# A nanobody interface on a bacterial PTS EIIB type-2 domain

The nanobody covered a largely helical surface of its target, a bacterial PTS EIIB type-2 domain-containing protein. Methionines and a phenylalanine made part of this surface hydrophobic, while asparagines offered hydrogen bonds, lysines supplied positive charge, and an adjoining loop exposed its backbone. All structures and outcomes described here came from computed predictions, and none was measured.

Target sequence: MTKKILIVCGNGLGSSFMVEMNIKKVLAEMGLEMEVSHTDLTSAKGEVADLYIGDKSIVENLEDGKKNIQGLVNMMSKKDLQTAIEKGFDL

Starting nanobody: DVQLVESGGGLVQPGGSLRLSCAASGFTGPIDIMSWFRQAPGKEREFIGAIFVDSGSTYYADSEKGRFTISRDNSKNTLYLQMNSLRPEDTAVYYCAAEQTSPDSEDEWTMYWGQGTLVTVSS

Residues were numbered sequentially along each chain, with no antibody numbering scheme. In the starting model, the binder's framework residues Phe37, Phe47 and Ala61 covered target Phe17 and Met18, while CDR1 and CDR2 gathered around target Met21 and Lys25. CDR3 reached target Asn22 and the stretch from Asn74 to Leu81. Each variant was built on the best design so far, called the reference, and compared with it.

## The CDRs along the target's helices

The variant combining Phe52Asp in CDR2 with Glu99Tyr in CDR3 underperformed the starting design in silico. Binder Phe52 had rested against target Met21 and Lys25, whereas aspartate formed only a salt bridge with Lys25, and binder Asp32 lost its own bridge to that lysine. Tyrosine at 99 exchanged a hydrogen bond with target Asn22 for packing against Met18 and Met76. Either exchange could have been costly, and neither edit was kept.

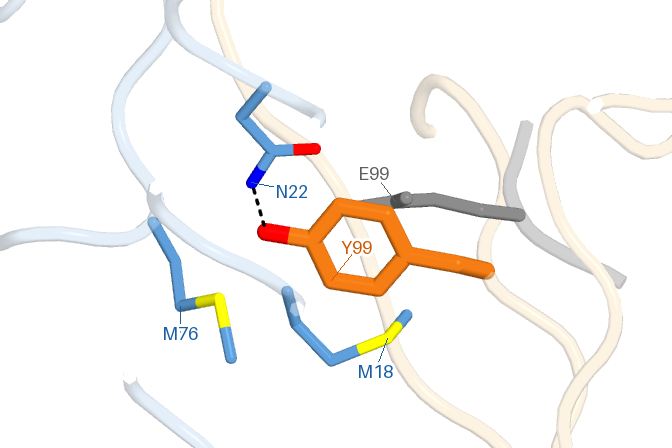
Glu99Tyr is shown with the old side chain in gray, the new one in orange, and target Met18, Asn22 and Met76 in blue. Dashes in these pictures mark polar contacts in a single prediction; the text follows the consensus of the predictions, so the two can differ.

Pairing Phe52Leu with the CDR3 edit Asp107Trp gave a predicted loss. In the reference, the ring of binder Phe52 lay against target Met21 and Lys25, and binder Asp107 made a backbone hydrogen bond with target Lys78. The variant could not be placed reliably on the target, so there were no new contacts to explain the result. The starting design remained the reference.

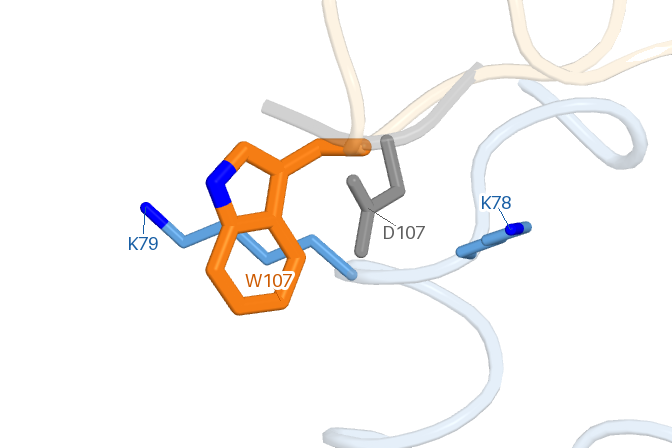
Asp107Trp is shown with target Lys78 and Lys79.

With Asp32Glu in CDR1 and Glu99Gln in CDR3, the nanobody was predicted to bind more tightly. Binder residue 32 still lay against target Lys25, but its salt bridge moved from Lys25 to Lys78, and it came close to the like charge of target Glu29. Glutamine at 99 preserved the hydrogen bond to target Asn22 and added contact with Met76, while binder Ala50 met target Met21. The longer reach of glutamate may have helped, as may a neutral amide beside a methionine, but their shares could not be separated. Both edits were carried forward.

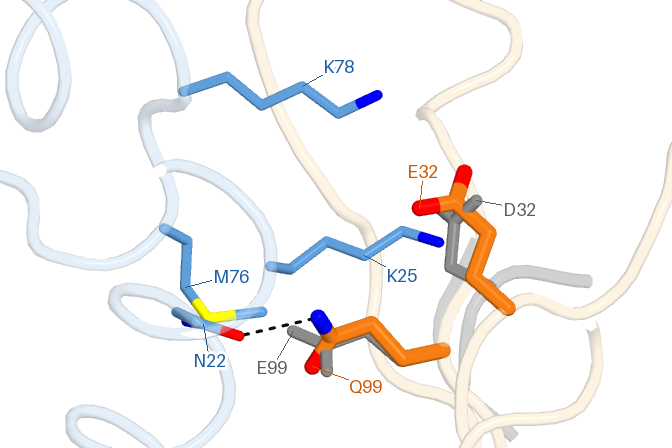
Asp32Glu and Glu99Gln are shown with target Asn22, Lys25, Met76 and Lys78.

Phe52Gly together with Thr101His in CDR3 produced a large predicted loss. In the new reference, binder Phe52 contacted target Met21 and Lys24, and binder Thr101 both hydrogen-bonded to and leaned on target Lys78. No dependable arrangement of the complex emerged for the variant. Removing the aromatic side chain was a plausible cause, although the bulkier histidine could also have interfered. Both edits were discarded.

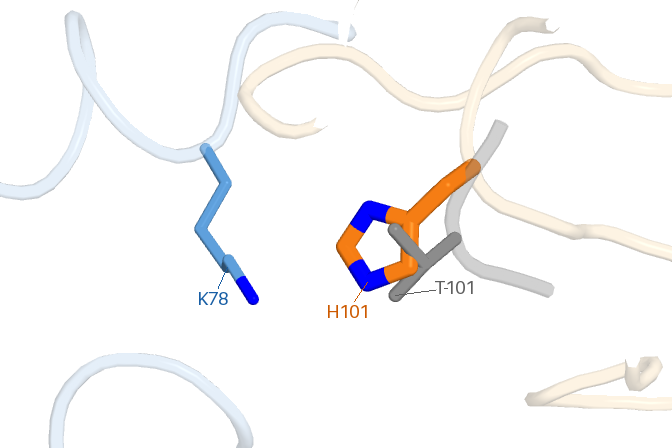
Thr101His is shown with target Lys78.

## CDR3 and the target's loop

Gln100Ala, in CDR3, outperformed the reference in silico. Neither glutamine nor alanine made a lasting contact with the target. Nearby, binder Thr101 stopped packing against target Lys78, and binder Asp107 lost a backbone hydrogen bond to target Lys79. The contacts therefore did not explain the gain, which may have come from the shape of CDR3 itself. Ala100 became part of the reference.

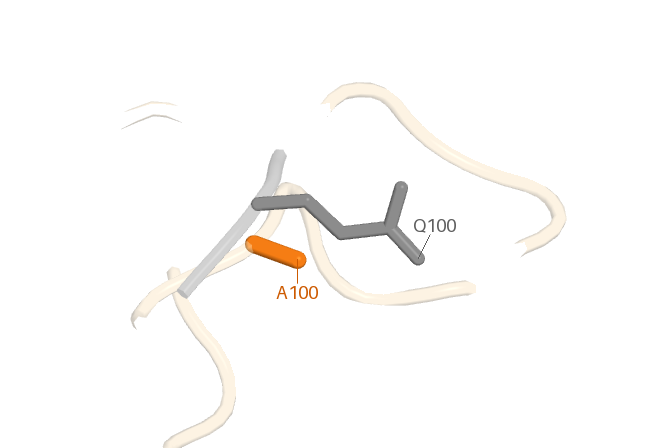
Gln100Ala is shown, with no target residue near enough to draw.

Glu106Pro, further along CDR3, brought a predicted gain. Both residues only grazed target Lys78, but contacts shifted elsewhere. Binder Ile33, Phe47 and Gln99 gained packing against target Lys25, Met21 and Met76, respectively. Meanwhile binder Phe52 left target Met21, binder Trp109 left target Leu81, and binder Thr101 lost its hydrogen bond to target Lys78. Proline restricts the backbone, so it may have favored a loop shape suited to this surface. The edit was retained.

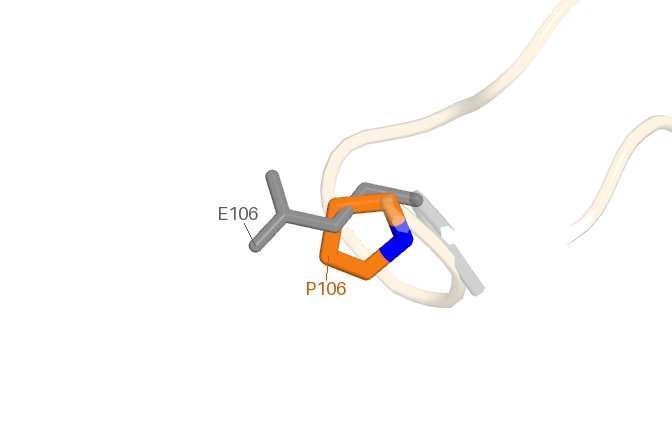
Glu106Pro is shown, with no target residue close enough to appear.

The Pro106Asp variant was predicted to bind more weakly. Aspartate stayed at the fringe of target Lys78 and formed no salt bridge despite its complementary charge. Binder Phe52 regained target Met21, but binder Ile33 lost target Lys25, and binder Gln99 and Glu108 both lost target Met76. Proline had now outperformed both acidic residues tried here, which suggested that backbone restraint mattered more than a negative charge. Pro106 stayed.

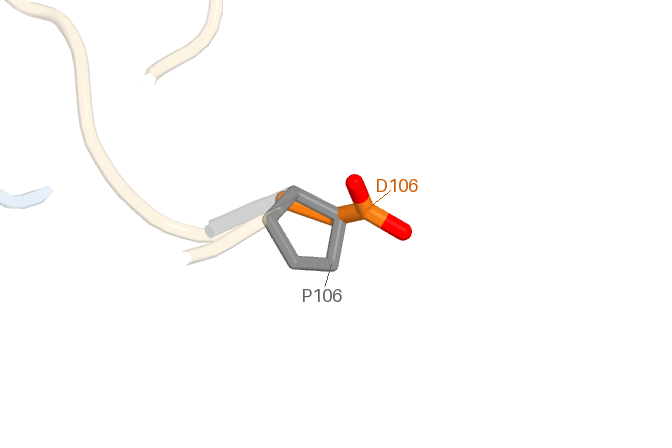
Pro106Asp is shown without target residues, as none lay close enough.

Asp107Trp on its own left predicted binding essentially unchanged. Tryptophan kept the backbone hydrogen bond with target Lys78 and added one with Lys79. Because this position engaged the target through its main chain, it could apparently accept a very different side chain. The result also pointed to Phe52Leu as the likelier cause of the earlier paired loss, although the reference had changed since then. Asp107 was left in place.

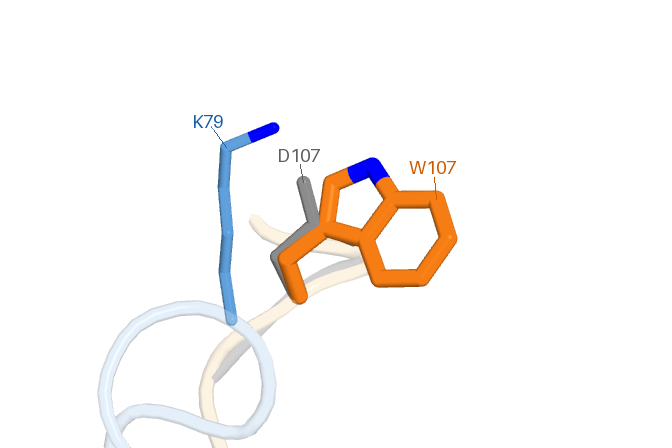
Asp107Trp is shown with target Lys79.

Shortening the neighboring CDR3 side chain through Glu108Asp led to a predicted loss. Glutamate had hydrogen-bonded to target Asn74 and lain against Met76, whereas aspartate directed both its hydrogen bond and its packing to target Ser77. Binder Gln99 also lost contact with target Met76. Since the charge was the same, the reach of the side chain probably made the difference, and the edit was dropped.

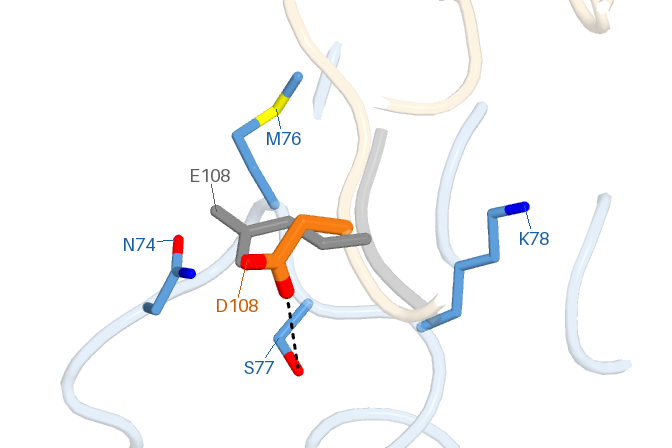
Glu108Asp is shown with target Asn74, Met76, Ser77 and Lys78.

## Around target Lys25 and Asn22

Asp54Ile, in CDR2, underperformed in silico. Aspartate had formed a salt bridge with target Lys25, and isoleucine scarcely reached that residue. Binder Tyr59 gained a hydrogen bond to target Glu20 and binder Phe52 returned to target Met21, but the packing that binder Ile33, Phe47 and Gln99 had gained alongside Pro106 disappeared. A hydrocarbon side chain seemed a poor substitute for a carboxylate facing a lysine, and Asp54 was kept.

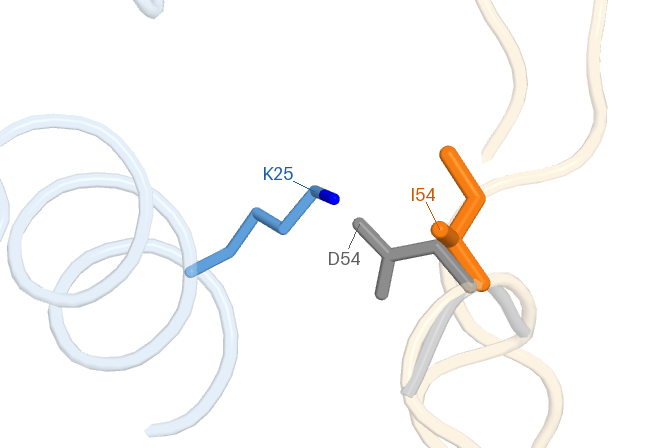
Asp54Ile is shown with target Lys25.

Gln99Leu, in CDR3, was predicted to bind much more weakly than the reference. Leucine maintained contact with target Met76 and added Met18, but it could not reproduce glutamine's hydrogen bond to Asn22. Packing also shifted around binder Ile33, Phe47, Phe52 and Tyr59. Although the methionines made this site look hydrophobic, covering them apparently did not compensate for depriving the asparagine of a polar partner. The edit was not adopted.

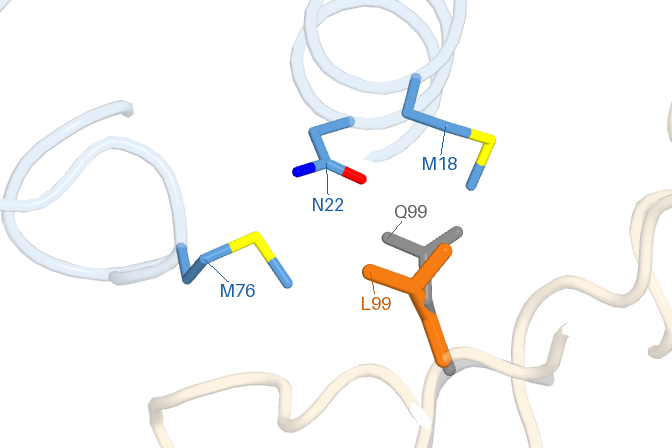
Gln99Leu is shown with target Met18, Asn22 and Met76.

Introducing Glu32Tyr in CDR1 and Asp54Trp in CDR2 caused a large predicted loss. Both aromatic side chains lay against target Lys25, but the salt bridges from binder Glu32 to target Lys78 and from binder Asp54 to target Lys25 were gone. Binder Ile33 and Phe52 also lost their contact with Lys25. Aromatic packing seemed unable to replace charge pairing, even with the like charge near target Glu29 removed. The loss could not be divided between the edits, and neither was kept.

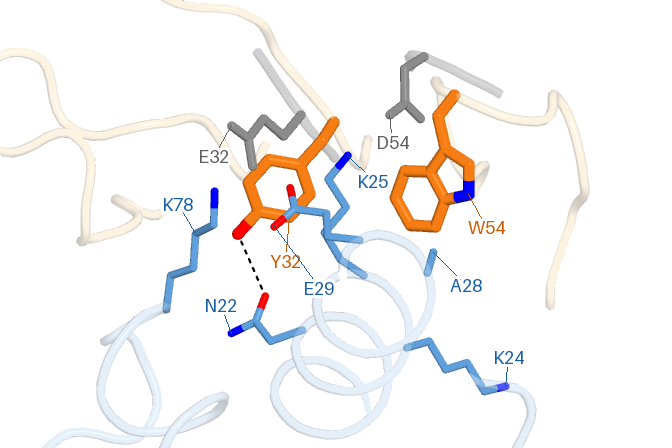
Glu32Tyr and Asp54Trp are shown with target Asn22, Lys24, Lys25, Ala28, Glu29 and Lys78.

The Gln99Val variant underperformed by a wide margin in silico. Valine touched target Met18 but gave up both the hydrogen bond to Asn22 and the contact with Met76. Binder Glu108 lost target Met76 as well. As with leucine, the absence of a polar group was the likely problem, and the reference stood.

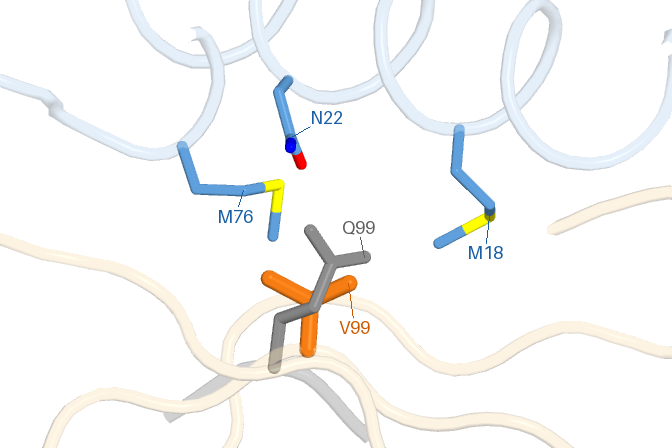
Gln99Val is shown with target Met18, Asn22 and Met76.

For Gln99Ile, the predicted loss was also large. Isoleucine made only glancing contact with target Met18 and Asn22, replacing neither glutamine's hydrogen bond nor its packing against Met76. Leucine, valine and isoleucine thus packed differently yet fared alike. Their shared inability to hydrogen-bond to target Asn22 offered the simplest explanation, and Gln99 remained.

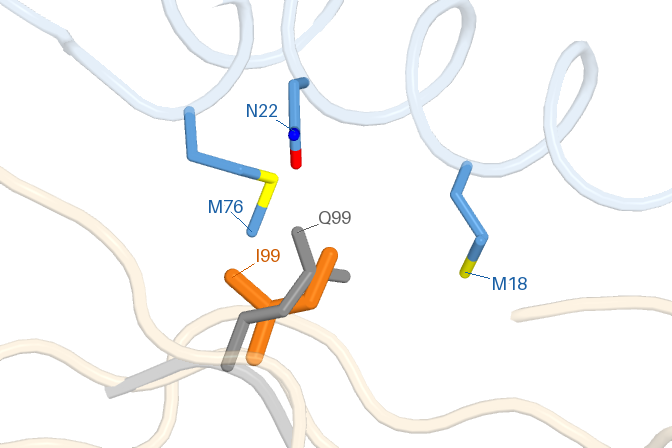
Gln99Ile is shown with target Met18, Asn22 and Met76.

## The CDR contacts from helix to loop

A variant carrying both Gln99Val and Glu108Leu in CDR3 was predicted to bind far more weakly. Binder Val99 settled against target Met18 and binder Leu108 against target Ser77, in place of the hydrogen bonds to target Asn22 and Asn74 and the packing against Met76. Binder Thr101 recovered its hydrogen bond to target Lys78. Gln99Val alone had already caused a large loss, so this discarded pair revealed little about leucine at 108.

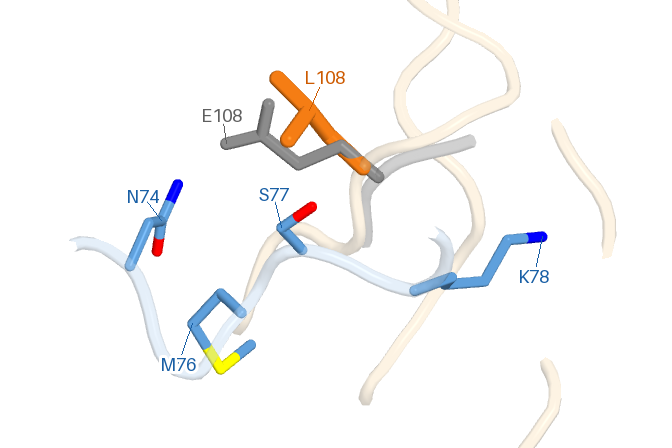
Glu108Leu is shown with target Asn74, Met76, Ser77 and Lys78.

Ile33Ala in CDR1, combined with Phe52Trp in CDR2, strongly underperformed in silico. Isoleucine had rested against target Lys25, whereas alanine merely brushed Met21. The larger ring at 52 contacted target Met21 and Lys25 instead of Lys24 and Lys25, and binder Tyr59 moved from target Lys24 to Phe17 and Glu20. Redistributing bulk between the CDRs may have disturbed their fit over the helix, although neither edit was tested alone. The reference was unchanged.

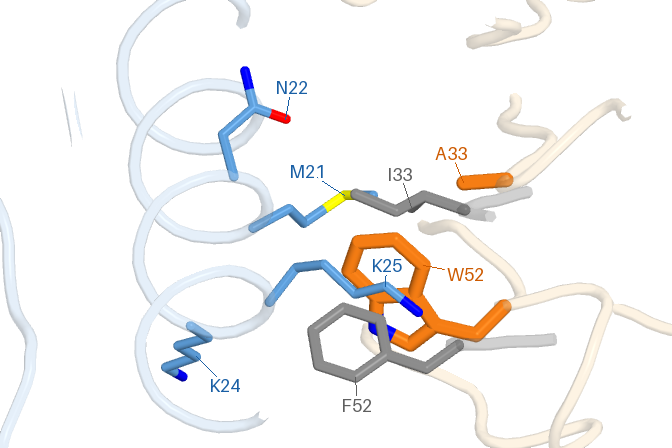
Phe52Trp and Ile33Ala are shown with target Met21, Asn22, Lys24 and Lys25.

The CDR1 edit Glu32Thr resulted in a large predicted loss. Glutamate had lain along target Lys25 and formed a salt bridge with Lys78, while the short, neutral threonine held no persistent contact. Binder Ile33 also lost target Lys25, and binder Phe52 shifted from target Lys24 and Lys25 to Met21. This single edit suggested that the long acidic side chain was worth more than any repulsion from target Glu29. Glu32 was retained.

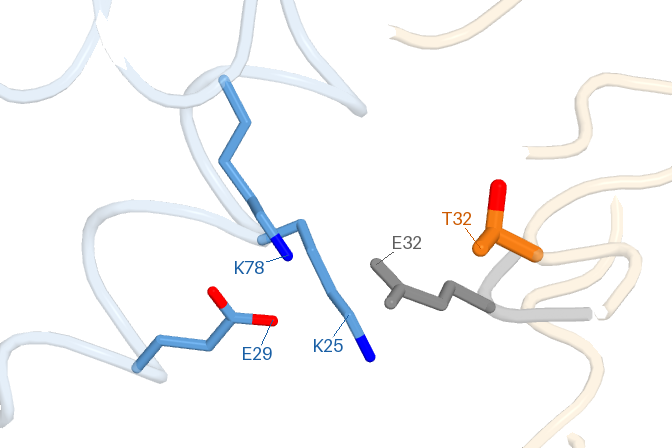
Glu32Thr is shown with target Lys25, Glu29 and Lys78.

With Glu108Leu and Thr110Val in CDR3, the nanobody was predicted to bind more weakly. Leucine again lay against target Ser77, giving up glutamate's hydrogen bond to Asn74 and its contact with Met76. Binder residue 110 hardly reached target Met76 as either threonine or valine. Elsewhere, binder Thr101 regained its bond to target Lys78, but binder Ala61 and Gln99 lost target Phe17 and Met76, respectively. The resemblance to Glu108Asp implicated position 108, without excluding an effect of Thr110Val. Neither edit was carried forward.

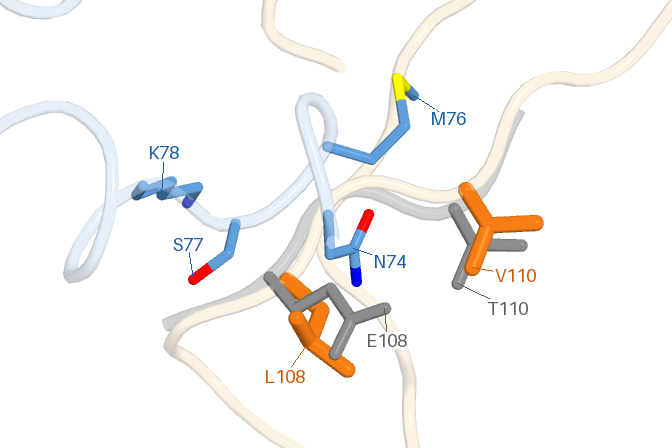
Glu108Leu and Thr110Val are shown with target Asn74, Met76, Ser77 and Lys78.

## The whole interface

The best design carried Asp32Glu, Glu99Gln, Gln100Ala and Glu106Pro. It far outperformed the starting nanobody in silico, and its interface was predicted with confidence.

Final nanobody: DVQLVESGGGLVQPGGSLRLSCAASGFTGPIEIMSWFRQAPGKEREFIGAIFVDSGSTYYADSEKGRFTISRDNSKNTLYLQMNSLRPEDTAVYYCAAQATSPDSPDEWTMYWGQGTLVTVSS

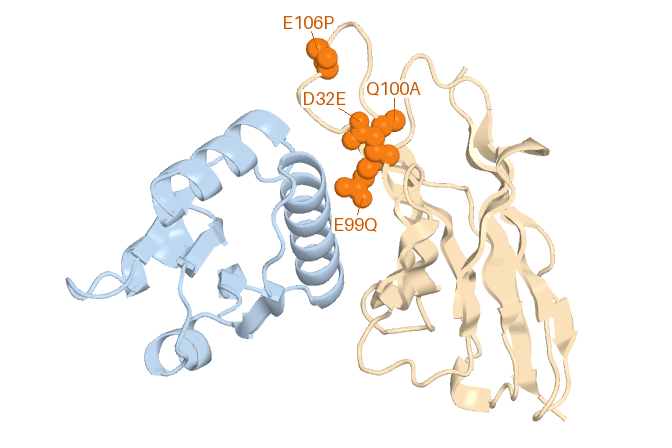
The whole final complex is shown with the target in pale blue, the binder in pale orange, and the side chains that differ from the start as orange spheres.

The predictions favored a binder that covered the target's hydrophobic residues while supplying partners for the polar ones among them. Binder Phe47, Ala50, Tyr59, Ala61 and Met111 covered target Phe17, Met18 and Met21. Binder Trp109 lay against target Asn22, Lys25, Val26, Met76 and Lys78, with a backbone hydrogen bond to Met76. These positions were never edited, so their importance was inferred from contacts alone.

Among the edited binder positions, the clearest predicted preferences were for glutamine at 99, hydrogen-bonded to target Asn22, and glutamate at 32, reaching target Lys78. The predictions also favored aspartate at 54 opposite target Lys25, and glutamate at 108, long enough to reach target Asn74. Keeping binder Ile33 and Phe52 was supported only by paired edits. Alanine at 100 and proline at 106 were favored with little or no target contact, possibly through loop shape, while position 107 tolerated tryptophan with its backbone bond intact.

The predictions argued most strongly against aliphatic residues at binder position 99 and a short, neutral residue at 32. They also disfavored removing the charge at 54, shortening the side chain at 108, and placing an acid at 106. On this surface, every variant that traded a hydrogen-bonding or salt-bridging side chain for hydrophobic contact was predicted to bind more weakly.